Q: What surface of the target does the binder cover?

A: A largely helical patch on a transcriptional regulator from Microbacteriaceae, where hydrophobic side chains lie among arginines. The target may be a single domain of that protein. Every structure and binding outcome here is a computational prediction, not a measurement.

Q: The target sequence is: MVNERCAMMGSMSPRMNWASDAPRSPDVEHAVKVFGNRTSLGIIRYLAGVDRANYGTMCKALSASDAAISTHLRGLEAAAVVVADLPAGERVGRSVNYSLDPARVRVLSDVLRDYALGSLRSDNA

The starting minibinder, 63 residues in three helices, is: SLDPGNPLVDILADMFYNGMSVAEVYDFLREMLGFTPAEADEFVARARAQYEAEERARRERNQ

Predicted structure:
Amino acid sequence: MVNERCAMMGSMSPRMNWASDAPRSPDVEHAVKVFGNRTSLGIIRYLAGVDRANYGTMCKALSASDAAISTHLRGLEAAAVVVADLPAGERVGRSVNYSLDPARVRVLSDVLRDYALGSLRSDNA
Amino acid sequence: SLDPGNPLVDILADMFYNGMSVAEVYDFLREMLGFTPAEADEFVARARAQYEAEERARRERNQ
């Protein structure tokens, strides 16, 4: 049973019904969620250019709404793309700094690229 | 030819639907996914074709 079907059904793109029903690996699904959103991509690009940043700094740099950045940071952390410097239970009233895990970004990008290219059945003739 | 059900083509078409430019989508494929220029051009073309066909069908239904 896929555990993603229950948690994030509230905001679906208009194209979800036209997408293929073919099964995908969990890492392909993570890559779709991480890379398929402009706010997530913006956070990744921003963090790739700095050592670390807090939430407020990202809100100013990215021009996305505070709520959108908060939502997508949680998703990026859940996918291990972004690392927080404080545990989840220790953040209330504190400034949390986030950094990118570039190895995890590479894993997800490689998986998505290989899945997309492999599914074309590009036999080297 | 189009590959129905390719998840990347679907993602890229959704990016166009949500207002990302061709240049932004091309840069994502090249910079983030490491596609060659030829691969990136192919996926942009597929996603544009899918997005434009869907937009045309939508306009025709709403006439």

How do they meet?

A: The binder's first helix lies against target Val32, Tyr115 and Ala116. Its second covers target Phe35, Leu41 and Leu112, and its third reaches target Leu117. Each design is compared with the reference, the best so far, which begins as this starting binder.

Q: Does the binder edit Glu39Gln help, hurt or make no difference?

A: It is predicted to help, and this design becomes the reference. In the third helix, Glu39 only grazes target Leu117, whereas the neutral amide of Gln39 hydrogen-bonds to target Arg113. The new bond may contribute, though the binder also shifts position.

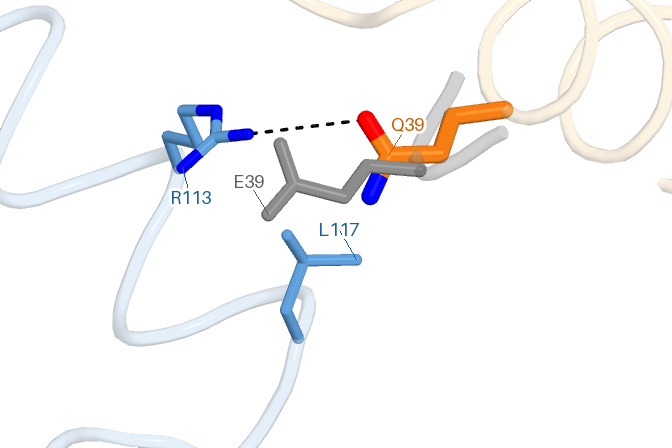
Glu39Gln beside target Arg113 and Leu117, with the old side chain gray, the new one orange and target residues blue. Here and below, any dashes link polar atoms that lie close in one sampled model; a bond that most other predictions lack is treated as absent in the text.

Q: Is Pro7Ile+Asp10Met+Phe35Val a stronger binder than the reference?

A: No, it is predicted to be weaker. In the reference's first helix, Pro7 rests on target Trp18 and Tyr115, and Asp10 on the same tryptophan. Binder Phe35, in the loop after the second helix, lies against target Arg113 and Leu117. Valine may be too short to replace that ring, but the model cannot place this design reliably, so the cause stays open.

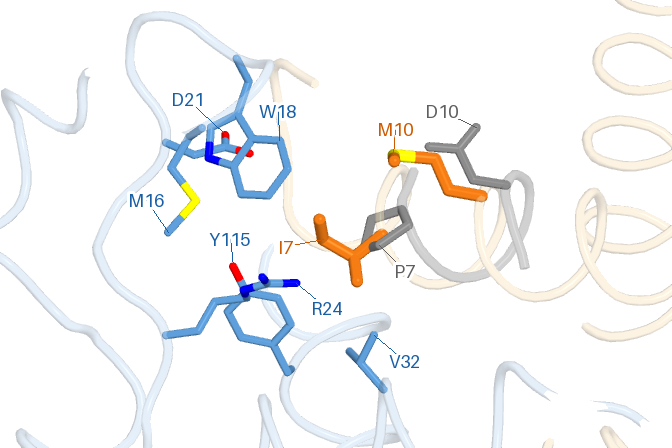
Pro7Ile and Asp10Met, with target residues including Trp18, Arg24 and Tyr115.

Q: What is the binding outcome of Asp14Thr+Glu31Asp?

A: A predicted reduction. Glu31, in the second helix, forms a salt bridge with target Arg45, which the shorter aspartate does not keep. Asp14, in the first helix, skims target Gly10, Ser13 and Arg15, while threonine makes no lasting contact. The binder shifts, gaining a salt bridge from Glu24 to target Arg38 but losing the bond from its Asn18 backbone to that arginine. Any of these losses could matter.

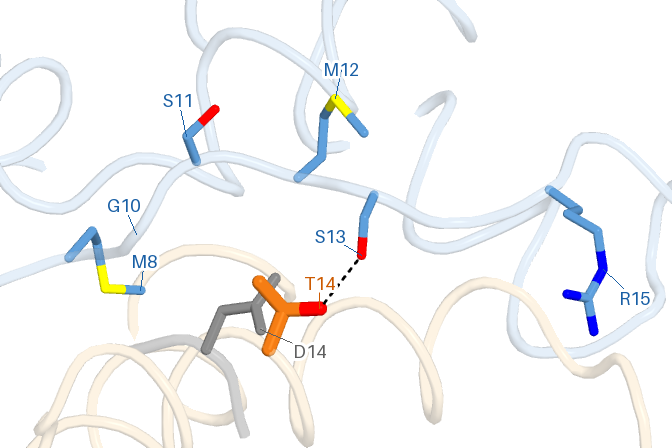
Asp14Thr, with target residues including Gly10, Ser13 and Arg15.

Q: Does Glu31Tyr+Met32Gln compromise recognition of the target?

A: Yes, the predicted recognition suffers. Tyrosine removes the charge that pairs with target Arg45. Neighbouring Met32 bonds to target Ser109 through its backbone, which glutamine could also do, but a polar side chain may suit this hydrophobic area less well. With no trustworthy arrangement of the complex, both explanations remain guesses.

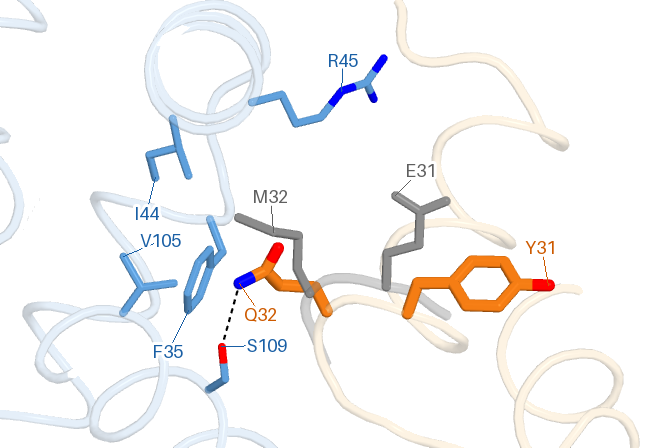
Glu31Tyr and Met32Gln, with target residues including Phe35, Arg45 and Ser109.

Q: Does Pro7Thr+Met15Leu+Asn18Asp improve binding?

A: Yes, by a large predicted margin, making this the new reference. All three edits lie in the first helix. Thr7 gives up proline's contact with target Trp18, keeps Tyr115 and adds a hydrogen bond to Arg24. Where Met15 touches target Leu41, Leu15 also covers Gly36 and Asn37. Asp18 retains asparagine's backbone bond to target Arg38, presses against that residue and adds a side-chain bond to its backbone. A carboxylate is a good acceptor for a backbone NH.

The binder also moves. Its Pro4, Met20 and Gln39 now meet target Tyr115, Leu41 and Leu117 respectively, while the bonds from Asn6 to target Ala116 and from Gln39 to target Arg113 disappear. No single edit can claim the gain.

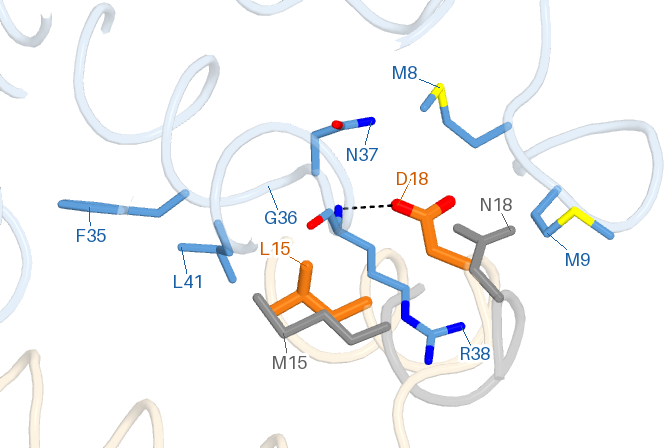
Met15Leu and Asn18Asp, with target residues including Gly36, Asn37, Arg38 and Leu41.

Q: How would you rate Leu15Ser+Phe28Tyr+Glu31Val?

A: It hurts badly in the prediction, and no dependable bound structure emerges. Serine is too small and polar to be likely to match Leu15's coverage of target Gly36, Asn37 and Leu41. Tyrosine adds a hydroxyl where Phe28, in the second helix, meets hydrophobic target Phe35 and Leu41. Glu31 only brushes target Arg45 in this reference, so I suspect the other two edits more.

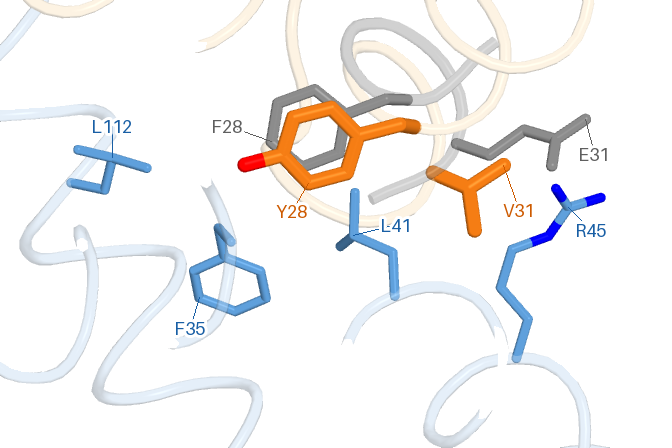
Phe28Tyr and Glu31Val near target Phe35, Leu41, Arg45 and Leu112.

Q: Does Phe43Val+Arg58Ile bind more strongly than the reference?

A: No, it is expected to be far weaker, with its placement uncertain. Both positions are in the third helix and make only light contact, Phe43 with target Ala116 and Leu117, and Arg58 with target Met12 and Pro14. That hardly explains so large a drop. The phenylalanine may also support the binder's own fold.

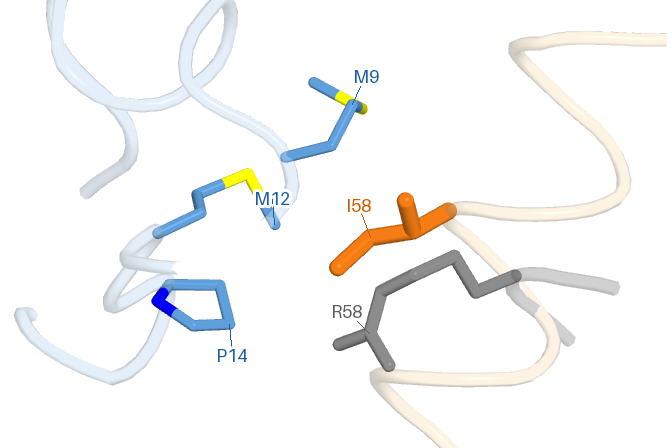
Arg58Ile near target Met9, Met12 and Pro14.

Q: What happens to binding with Ala13Gln+Phe28Ile+Glu54Lys?

A: No meaningful shift is predicted, so the reference stays. Ile28 keeps target Leu41 but loses the ring's contact with target Phe35. As the binder moves, its Leu33 picks up that phenylalanine and its Met32 reaches Leu41, which may compensate.

Gln13 loses alanine's faint contact with target Arg15, and reversing the charge at third-helix position 54 removes a salt bridge to Arg15 and contact with target Pro14. Binder Asp10 and Asp14 also leave that arginine, and Leu8 leaves target Leu112. The Arg15 contacts therefore look dispensable here.

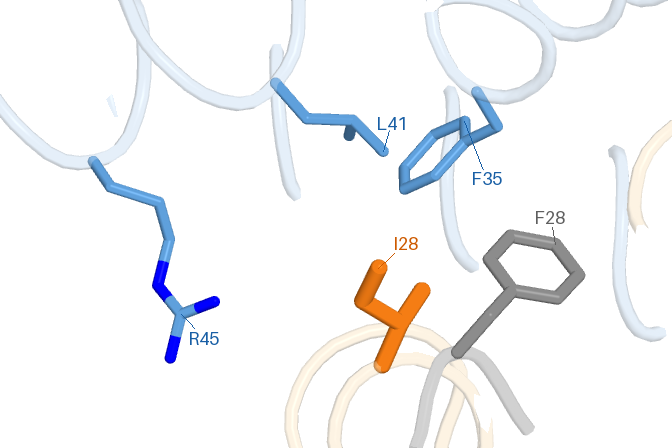
Phe28Ile near target Phe35, Leu41 and Arg45.

Q: Is recognition compromised by Thr7Tyr+Phe35Tyr?

A: Yes, severely, according to the prediction. Thr7 bonds to target Arg24 while resting on Tyr115, and a bulky ring may not fit there. At binder position 35, tyrosine adds a hydroxyl to the ring lying on target Arg113 and Leu117. The model finds no convincing way to dock this design, so neither effect can be singled out.

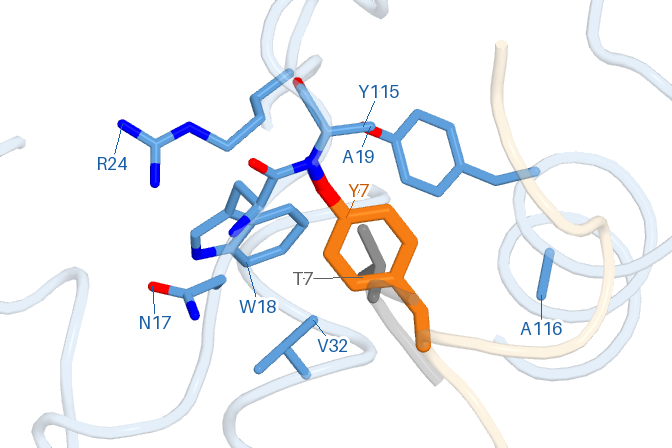
Thr7Tyr, with target residues including Trp18, Arg24 and Tyr115.

Q: Does Asp18Asn+Glu24Asp improve binding?

A: No, it makes predicted binding much worse. Asn18 still touches target Arg38 and bonds to it through the binder's backbone, but the side-chain bond to the arginine's backbone is gone. In the second helix, shortening Glu24 removes a salt bridge to the same arginine. The binder shifts, with Ile11 leaving target Leu112, and Asp10 and Asp14 leaving target Arg15. A looser hold on Arg38 is a plausible cause.

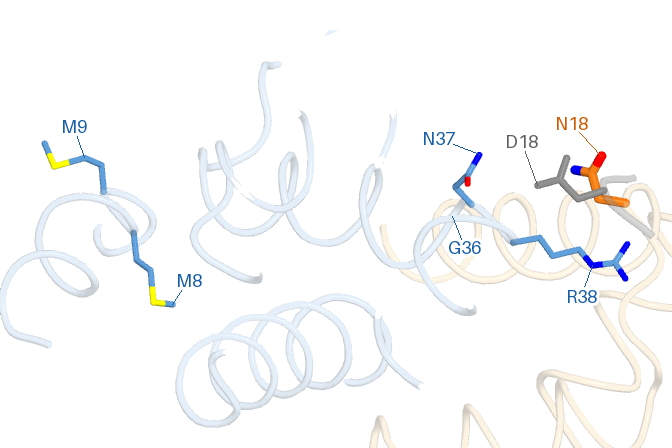
Asp18Asn, with target residues including Gly36, Asn37 and Arg38.

Q: Is Asp18Phe helpful, harmful or neutral?

A: Very harmful, in the model. Phenylalanine still lies against target Arg38, but both the side-chain and backbone hydrogen bonds vanish. Binder Thr7 also loses its bond to target Arg24, and Gln39 its contact with target Leu117. This lone edit shows that position 18 matters, probably because hydrophobic contact cannot replace aspartate's polar bonding.

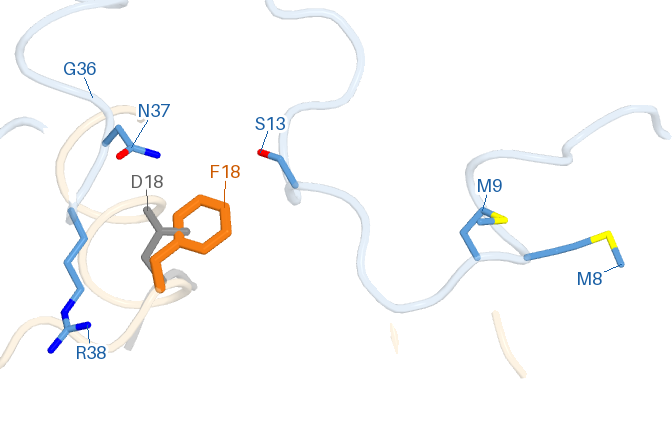
Asp18Phe, with target residues including Gly36, Asn37 and Arg38.

Q: Is Pro4Met stronger than the reference?

A: No, its predicted binding is weaker. At the start of the first helix, either residue rests on target Tyr115, and binder Phe43 even gains contact with target Ala116. The contacts do not account for the decline. Proline's rigidity may help shape this end of the helix.

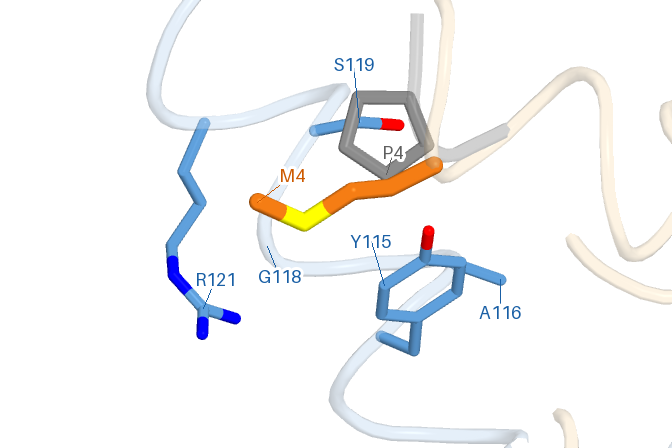
Pro4Met, with target residues including Tyr115, Ala116 and Ser119.

Q: What is the outcome of Leu8Tyr+Phe28Lys+Leu33Val?

A: A large predicted reduction, with no reliable binding position. First-helix Leu8 sits on target Leu112 and Ala116, where tyrosine may be too big. Lysine brings a charge to Phe28's hydrophobic site on target Phe35 and Leu41. Leu33, ending the second helix, touches target Ser109 and Leu112 and bonds through its backbone to Arg113, and valine has less reach. Each edit could disturb the hydrophobic centre of the interface.

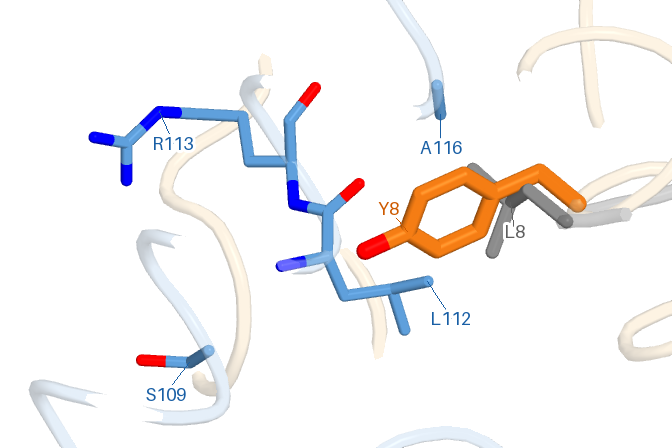
Leu8Tyr, laid onto the earlier design's pose, near target Ser109, Leu112, Arg113 and Ala116.

Q: Does Gly5Glu+Ile11Val compromise recognition?

A: No, predicted recognition improves, and this design takes over as the reference. Both edits are in the first helix. Gly5 scarcely meets target Ala116, whereas Glu5 reaches a hydrogen bond with target Ser119. Val11 keeps isoleucine's contacts with target Val32 and Phe35 but gives up Gly36 and Leu112. The gain could come from the new bond, from glutamate's greater preference for helices, or from an easier fit for valine.

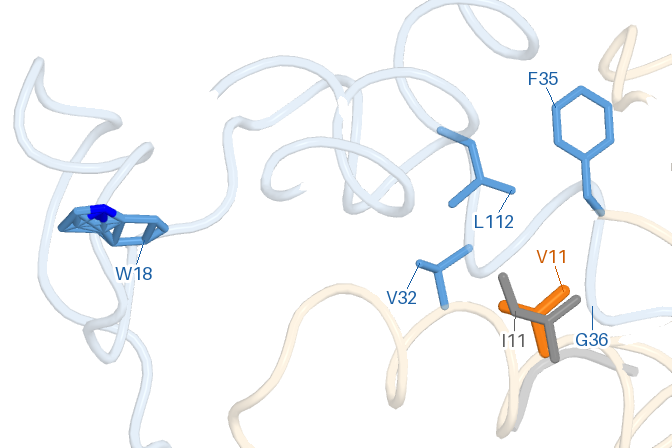
Ile11Val, with target residues including Val32, Phe35, Gly36 and Leu112.

Q: Does Pro4Met+Val11Met+Phe43Ile improve binding?

A: No, the prediction is worse. Met11 adds target Gly36 and Leu112 to valine's contacts, but the binder shifts. Met4 leaves target Tyr115 and only grazes Arg15, while Ile43 trades target Leu117 for glancing contact with Met16 and Trp18. Binder Asn6 gains target Trp18, but Leu2 loses target Asp21 and Leu8 loses target Leu112. Since Pro4Met is unfavorable alone in the previous reference, the methionine at position 11 need not be responsible.

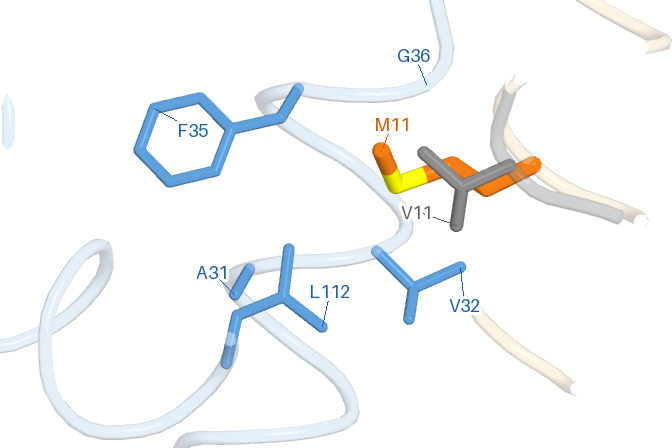
Val11Met, with the old binder laid onto the new pose, near target residues including Val32, Phe35 and Leu112.

Q: How does Asp14Asn+Glu42Ser rate?

A: It is predicted to be neutral, leaving the reference unchanged. Aspartate and asparagine at position 14 both just skim target Gly36, and neither residue at third-helix position 42 keeps contact with the target. These peripheral charges appear to contribute little.

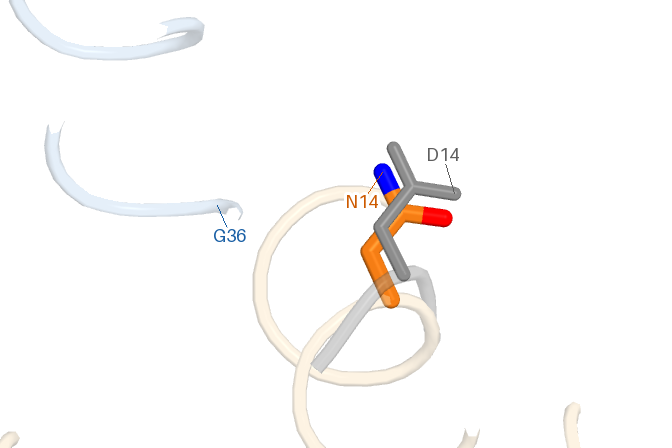
Asp14Asn beside target Gly36.

Q: Which design is best overall?

A: The one carrying Gly5Glu+Pro7Thr+Ile11Val+Met15Leu+Asn18Asp+Glu39Gln. Its interface is modelled with confidence, and it is predicted to bind far better than the start.

Its sequence is: SLDPENTLVDVLADLFYDGMSVAEVYDFLREMLGFTPAQADEFVARARAQYEAEERARRERNQ

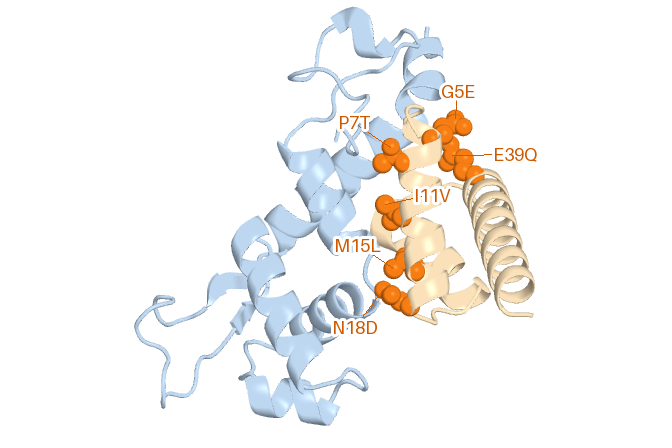
The final complex, with the target pale blue, the binder pale orange and side chains that differ from the start as orange spheres.

Q: What does this target want from a binder?

A: The predictions favor a hydrophobic centre with hydrogen bonds around it. Binder Leu8, Val11, Leu15, Met20, Phe28 and Met32 cover target Val32, Phe35, Leu41, Leu112 and Ala116. Binder Leu33 and Phe35 meet target Arg113, and binder Phe35 and Phe43 meet Leu117. Position 28 accepts isoleucine in one combination, so a ring there appears optional.

The clearest single preferences are Asp18, which in the best design bonds to target Asn37 and Arg38, and Pro4 against target Tyr115. Small, polar Thr7 by target Arg24 and Glu5 by target Ser119 also belong to favored designs, while the charges at binder positions 14, 42 and 54 seem expendable.

The models argue against phenylalanine at binder position 18 and methionine at 4. With less certainty, because the edits come in groups, they discourage polar or charged residues at 15, 28 and 32, tyrosine at 7, 8 or 35, and shorter side chains at 24, 33, 35 or 43.